Target, a cyclic diguanosine monophosphate-binding protein from Neptunomonas (possibly a single domain of it): MDNPTLAQQNRRRFTRINFDAQCTLSSAENEWKVTLIDICLKGALIESHHDIVLSVSDQVALKIMLEGSDIVITMPARINHQLKHRFGFQAMSMELDDISHLRRLVELNLGDSVLLERELVQLYNT

Starting design, an 87-residue minibinder: QNENRSKIKVEVVVFSKIEELIRGAKKGDYEAMEKIVKRMEARFKKYDPKYIKFFIEIFERIIKKFPPNSPVVKYLKRLIEELEKLQ

Predicted complex (target, then binder):
């Protein structure tokens, strides 16, 4: 069952990866192109020189475009902190497809394609 | 490095498309499966040729885990044949 160890599983949930992808931040009324600094399953850090005005608890969506495809990862999020031009976000409930894409990104960055292959078989058998 | 990150972006897309293929098979939506496979075949021509062997190995590992007569295996074998033409 725990193949990898619990510590490895927790590292994957909190592992932040640098990723050069187009990213947009949207709120109820606004949308900005922003730079993704890092991302993990629990949140993201972005940088923007736009005059973004958000309260600490405001809810937004981060949309991440994967290069060479129509895949868009949407992370509903709440701003956690801001320092100058950097904005930290905590992920809220994500749709299952978005979680799957983000988890694939993290797992492949860690070199663990075997886990992803096993999950494909599980999908077929359910 | 940039090469590793480029490979990972392609891997994410490939695994995502295989998932879509499996979902199509489960629904019996073979028209959708055909469209997915044709898009993958077209994109292989644009990828760095050094990744071709790597993708063949992934598809071969996945094929071994499915019933040999399944539509998933049929289409993955077709994708391998197209990749082999690019070598």
């Amino acid at each position: 069952m725990d193949n990898p160890t619990l510590a490895q599983q927790n590292r994957r949930r909190f592992t932040r990866i640098n990723f050069d992808a187009q990213c947009t931040l949207s709120s109820a009324e606004n949308e900005w192109k922003v730079t993704l600094i890092d991302i993990c399953l629990k949140g993201a850090l972005i940088e923007s020189h736009h005059d973004i005005v958000l309260s600490v608890s405001d809810q937004v969506a981060l949309k991440i475009m994967l290069e060479g495809s129509d895949i868009v990862i949407t992370m509903p999020a709440r701003i956690n902190h801001q320092l100058k031009h950097r904005f930290g976000f905590q992920a809220m409930s994500m749709e299952l497809d978005d979680i799957s894409h983000l988890r694939r990104l993290v797992e492949l960055n860690l070199g663990d394609s075997v886990l992803l292959e096993r999950e494909l078989v599980q999908l077929y058998n359910t | 490095q940039n090469e590793n990150r480029s490979k990972i972006k392609v891997e994410v897309v490939v695994f995502s498309k295989i998932e879509e293929l499996i979902r199509g098979a489960k629904k019996g939506d073979y028209e959708a499966m055909e469209k997915i496979v044709k898009r993958m075949e077209a994109r292989f021509k644009k990828y760095d040729p050094k990744y071709i062997k790597f993708f063949i190995e992934i598809f071969e590992r996945i094929i071994k885990k499915f019933p040999p007569n399944s539509p998933v295996v049929k289409y993955l074998k077709r994708l391998i044949e197209e990749l082999e033409k690019l070598q």

The site on the target comprised a helical stretch from H101 to Y124 and neighbouring loops, including F19, D20 and L66 to I71. All complex structures were computed, and every effect on binding was judged from those models rather than measured. Each trial mutated the incumbent, the best design so far. The starting design held that role first, although it could not be placed reliably on the target.

## Trial 1: helices 2 and 3

The binder received R43->M/I62->M, at positions with no dependable contacts to go by. Predicted affinity was about the same, and the incumbent stayed. In the variant's model, M43 grazed target G68 and M62 lay against target E117 and L120, without a net benefit.

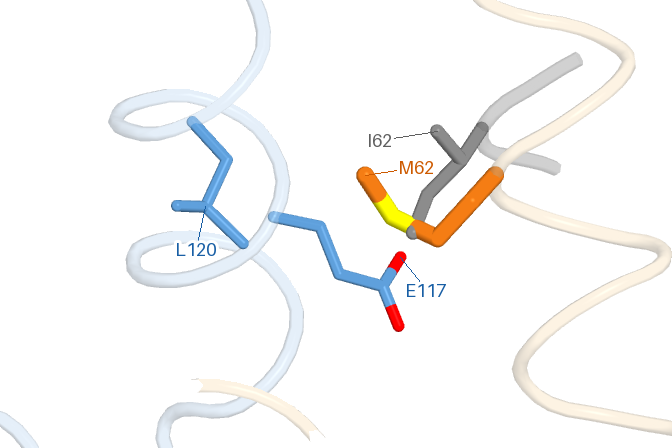
I62->M near target E117 and L120, with the old side chain gray, the new one orange and target residues blue. Here and below, any dashes link polar atoms that lie close in one sampled model; some don't hold up in repeat predictions, and the text doesn't count them.

## Trial 2: position 15

F15->N exchanged an aromatic ring in helix 1, whose partners were unknown, for a small amide. The mutation was predicted to be harmful and was dropped. The binder's placement remained uncertain, so the loss of hydrophobic surface was only a possible cause.

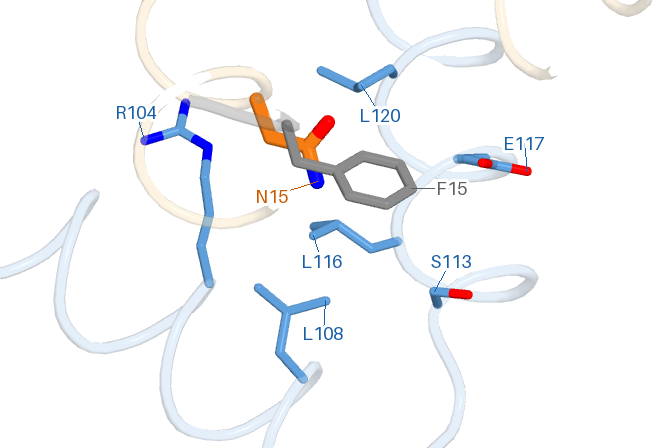
F15->N with target R104, L108, L116, E117 and L120.

## Trial 3: positions 8 and 23

I8->R/R23->H changed two helix 1 residues that had no established partners. The variant was expected to be a weaker binder and was set aside. Its model was too uncertain to explain why.

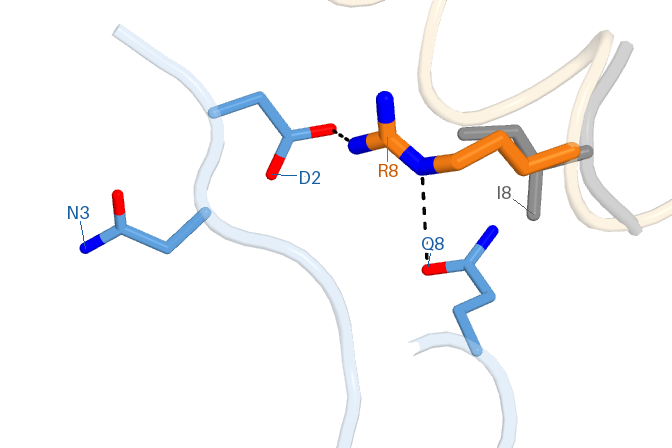
I8->R with target D2, N3 and Q8, the old binder superimposed on the new pose.

## Trial 4: positions 11 and 15

E11->M/F15->R removed an acid and replaced the ring with a positive charge, again without known contacts. Predicted affinity was lower, so neither was kept. No reliable binding mode emerged, and the two effects could not be separated.

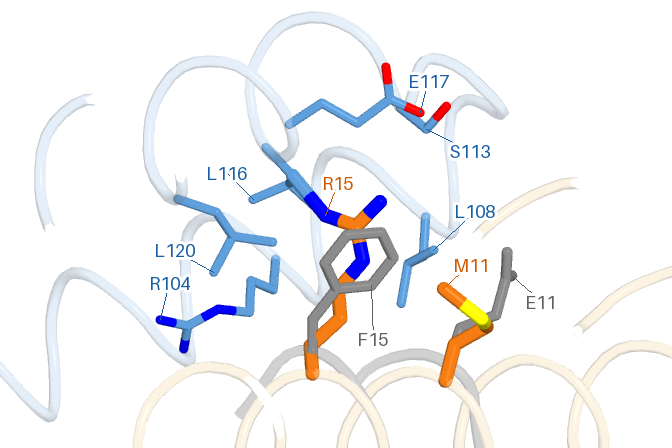
E11->M/F15->R with target R104, L108, L116, E117 and L120.

## Trial 5: position 16

S16->N enlarged a small polar residue in helix 1 whose surroundings were unresolved. It was predicted to be harmful and was discarded. Asparagine suits helices poorly, but no trustworthy contacts were available to support an explanation.

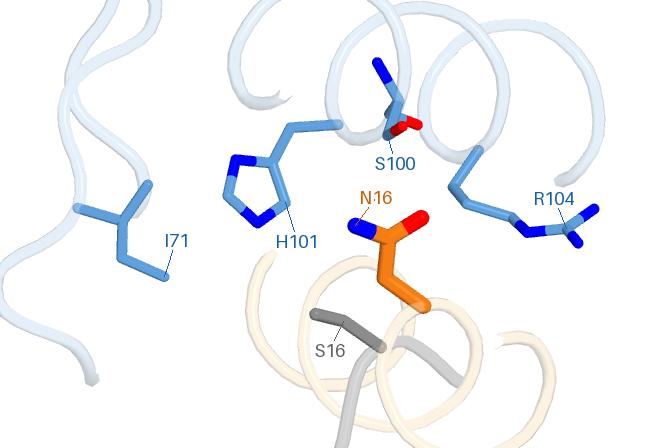
S16->N with target I71, S100, H101 and R104.

## Trial 6: positions 11 and 87

E11->K/Q87->L reversed a charge in helix 1 and made the last residue hydrophobic. Neither original residue had a defined partner. The result was expected to bind more weakly and was rejected; its uncertain docking offered no reason.

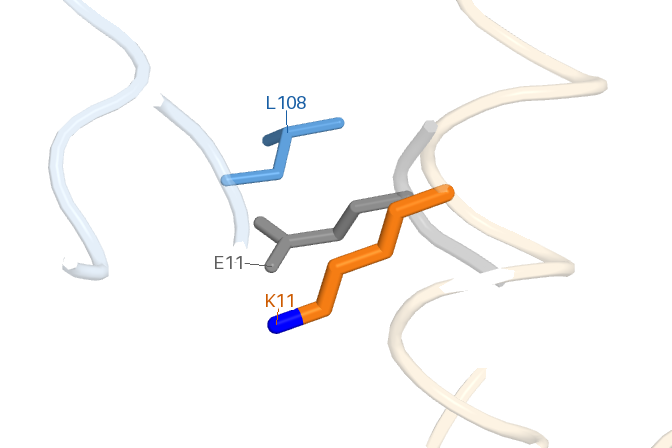
E11->K beside target L108.

## Trial 7: the end of helix 3

K65->M/F66->H altered helix 3 and the following loop, where contacts were also undetermined. Predicted affinity fell, leaving the starting design as incumbent. The variant likewise lacked a credible position on the target, so the cause stayed open.

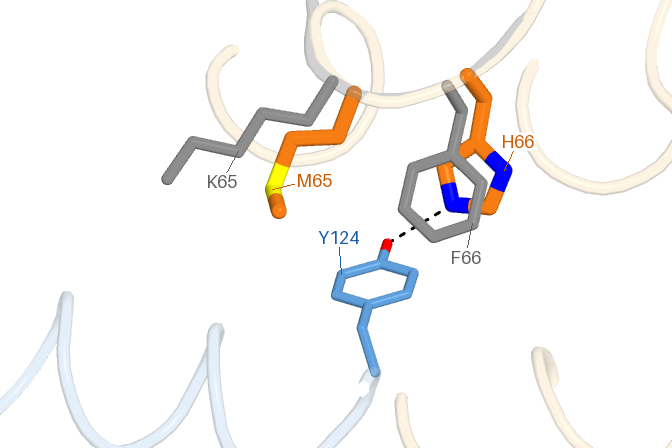
K65->M/F66->H near target Y124, the old binder superimposed on the new pose.

## Trial 8: positions 6 and 15

S6->R/F15->Y lengthened one helix 1 side chain and added a hydroxyl to another, neither with known partners. The pair was predicted to be helpful and became the incumbent.

The binder now had a defined position. Y15 rested against target L108, L116, E117 and L120 and hydrogen-bonded to E117, while R6 brushed target E67. Tyrosine plausibly suited this patch by offering a ring to the leucines and a hydroxyl to the acid, although its contribution was not isolated.

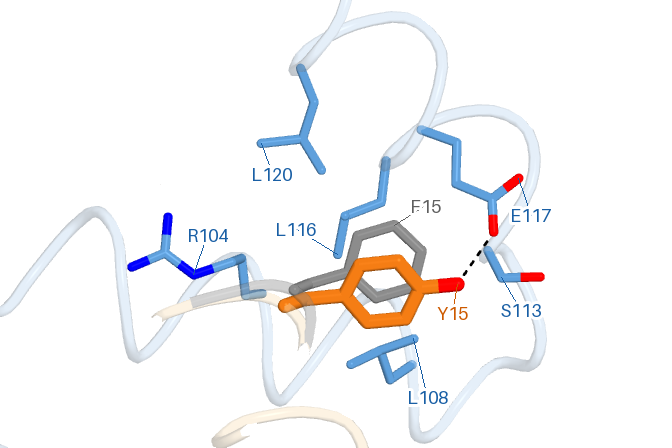
F15->Y among target R104, L108, S113, L116, E117 and L120.

## Trial 9: positions 8 and 11

I8->M/E11->F replaced binder I8, which touched target L108 and N109, and binder E11, which touched L108. Predicted affinity was lower, and the incumbent stood. The binding mode became uncertain again. A longer side chain or a bulky ring may have crowded L108, a reminder that a leucine neighbour does not guarantee room for more hydrophobic bulk.

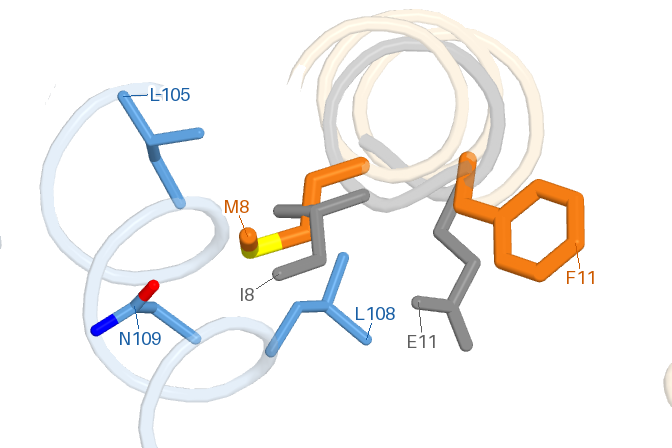
I8->M/E11->F with target L105, L108 and N109.

## Trial 10: positions 5 and 9

R5->M/K9->T removed two positive charges from helix 1. R5 had touched target N18 and F19. K9 had lain against target D20 and A21, hydrogen-bonded to the D20 backbone and formed salt bridges with D20 and E67. The variant was expected to be a stronger binder and took over as incumbent.

M5 contacted F19 and A21, while T9 met target L66 and hydrogen-bonded to the E67 backbone. Elsewhere, binder V12 reached target H101 and binder Y47 reached G68. The shorter, uncharged residues may have seated the helix better against the loops, outweighing salt bridges that are often worth little when exposed to water.

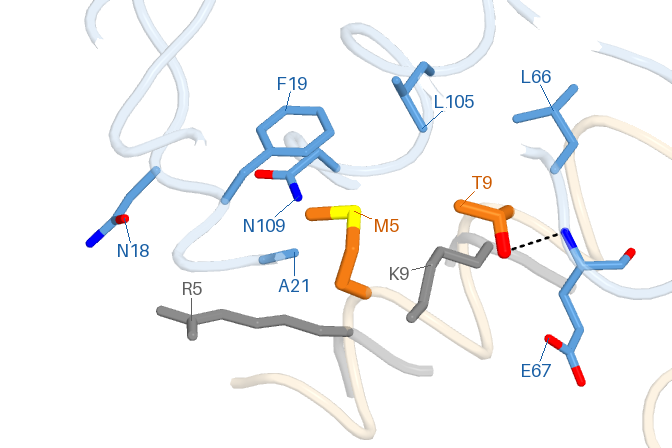
R5->M/K9->T with target N18, F19, A21, L66 and E67.

## Trial 11: positions 15 and 67

Y15->K/P67->L replaced the tyrosine on the target's leucine patch and E117, along with a loop proline that touched target Y124. Predicted affinity was far lower, and both mutations were dropped. The binder could no longer be placed reliably. Lysine could in principle pair with E117 but lacks a flat surface for the leucines; losing the rigid proline may also have mattered.

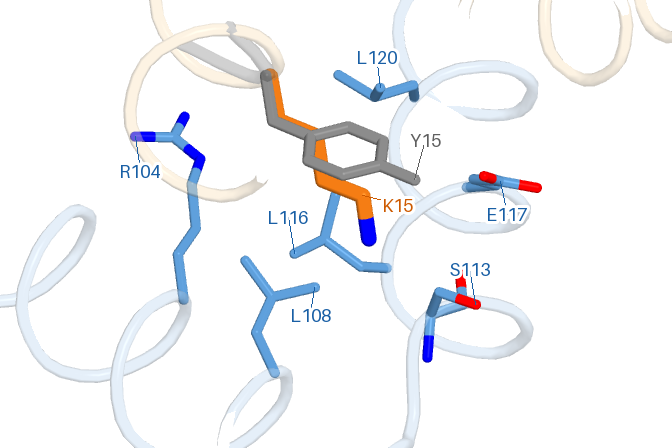
Y15->K with target L108, L116, E117 and L120, the variant superimposed on the earlier design's pose.

## Trial 12: positions 15 and 70

Y15->V/S70->V put valines in place of that same tyrosine and a loop serine that lightly touched target Y124. The pair was predicted to be very harmful and was rejected. Again the binding mode dissolved. Valine probably could not span the patch and had no hydroxyl for E117, though position 70 may have shared the blame.

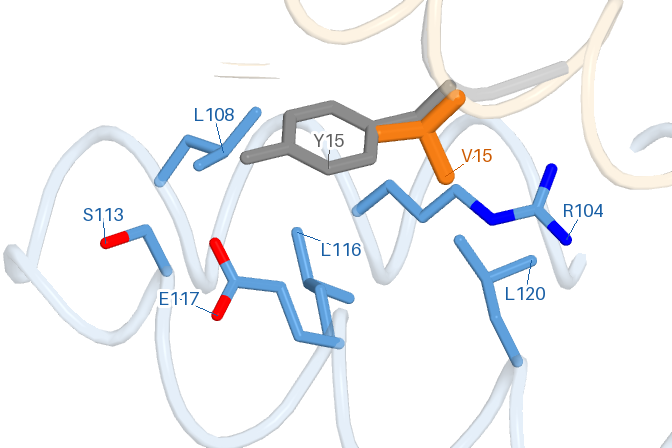
Y15->V with target L108, L116, E117 and L120.

## Trial 13: positions 13 and 63

V13->E/I63->A changed a helix 1 valine that contacted target L66 and S69, and a helix 3 isoleucine with no consistent target contact. Predicted affinity was higher, making this the incumbent.

E13 lay against target S69 and I71 and hydrogen-bonded to the D70 backbone, despite sitting near D70's negative charge. A63 stayed off the interface, and the V12 and Y47 contacts gained in trial 10 disappeared. Glutamate's reach to the loop backbone may have outweighed the repulsion, but an indirect effect of A63 was also possible.

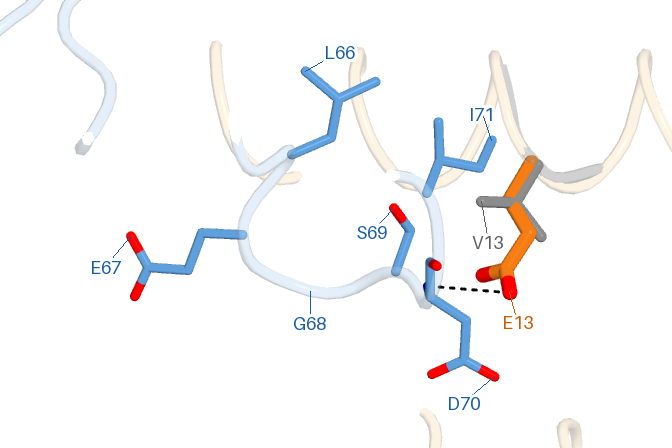
V13->E beside the target loop from L66 to I71.

## Trial 14: positions 8 and 13

I8->K/E13->N replaced the isoleucine next to target N109 and the glutamate bonded to the D70 backbone. The variant was expected to be a much weaker binder and was discarded. K8 still touched N109, and N13 still touched S69 and I71, but the hydrogen bond vanished along with the repulsion. Asparagine may have been too short, or lysine a poor substitute for a compact hydrophobic residue.

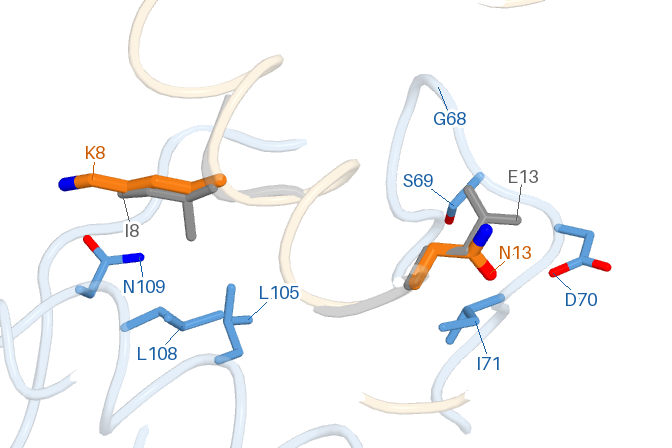
I8->K/E13->N with target S69, D70, I71, L108 and N109.

## Trial 15: positions 61 and 62

R61->K/I62->M made conservative swaps in helix 3, where R61 formed a salt bridge with target E117 and I62 touched the same residue. The pair was predicted to be harmless but no improvement, so it was not kept. K61 preserved the bridge, M62 additionally reached target L120, and binder K65 met E117. As in trial 1, a variant carrying M62 brought no predicted gain.

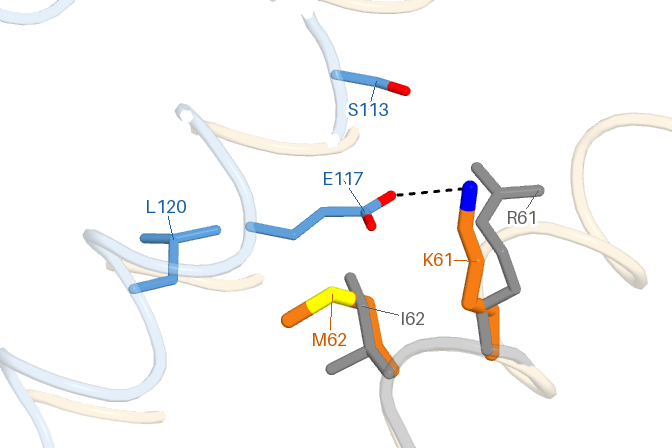
R61->K/I62->M with target S113, E117 and L120.

## Trial 16: position 2

N2->R added a positive charge at the start of helix 1, where the asparagine had no lasting target contact. Predicted affinity was essentially unchanged, and the incumbent remained. The arginine found no steady partner either, which probably explained the neutral result.

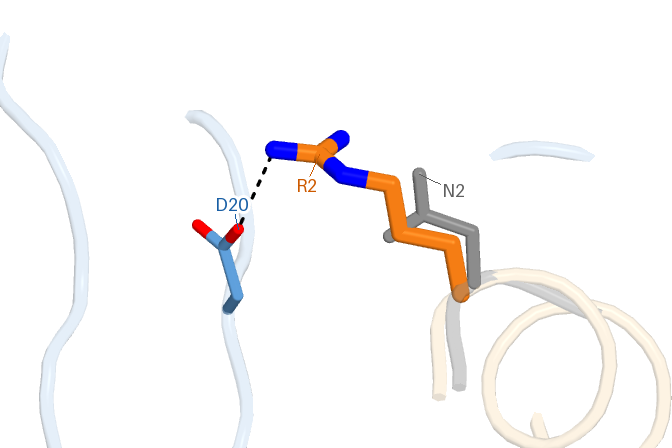
N2->R and target D20.

## Trial 17: position 5

M5->N put a small amide in place of the methionine, which by then lay against target F19 and D20. This mutation was predicted to be helpful and was kept. N5 retained the F19 contact and hydrogen-bonded to both the backbone and side chain of D20. A short polar residue apparently matched this loop better than a hydrophobic one.

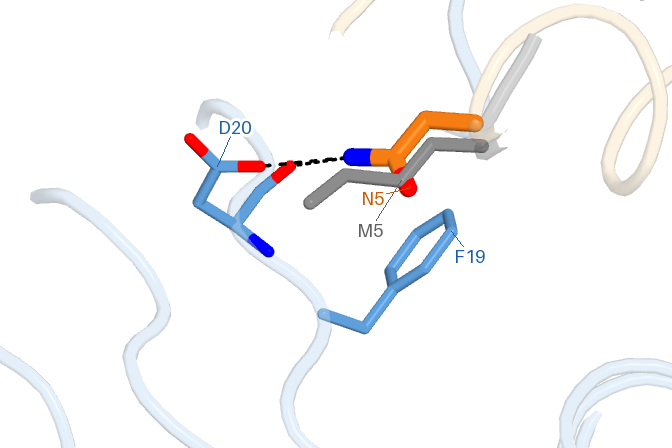
M5->N with target F19 and D20.

## The resulting design

The best design came from trial 17 and carried R5->N/S6->R/K9->T/V13->E/F15->Y/I63->A. Its interface was modelled with confidence, and its predicted affinity was far higher than the starting design's.

Final sequence: QNENNRKITVEVEVYSKIEELIRGAKKGDYEAMEKIVKRMEARFKKYDPKYIKFFIEIFERIAKKFPPNSPVVKYLKRLIEELEKLQ

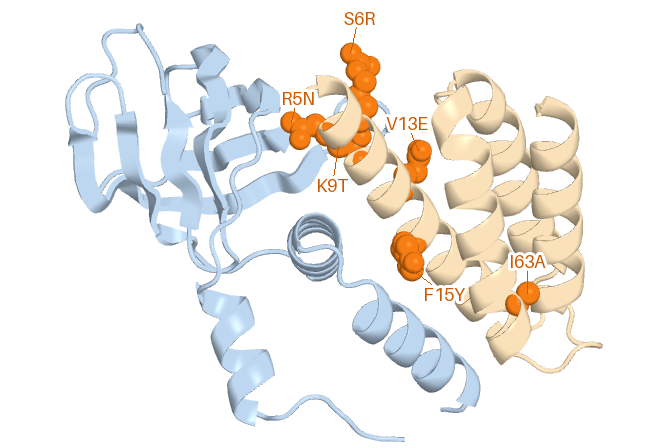
The whole final complex, with the target pale blue, the binder pale orange and side chains that differ from the start as orange spheres.

Against this target, the predictions favor a helix that bridges the leucine-rich surface and the loops. Binder position 15 appears central, with tyrosine covering target L108, L116 and L120 and hydrogen-bonding to E117. Toward the loops, they favor short polar residues: N5 for target D20 and T9 for the E67 backbone, with R6 forming a salt bridge to E67. Glutamate is the tentative preference at 13, although its backbone hydrogen bond was absent from the final model.

In that model, hydrophobic binder residues V12, I18, I22, F66, P67 and V72 covered target L66, I71, L105, L120, V121, L123 and Y124. Binder E19, R43 and R61 supplied opposite charges for target R104, D70 and E117, and K26 hydrogen-bonded to L123 and T126. Most of these were never tested individually.

The predictions argue against nonaromatic residues at 15 and asparagine at 16. More tentatively, since the mutations came in pairs, they also disfavor replacing I8, E11, F66 or P67, or shortening E13 to asparagine.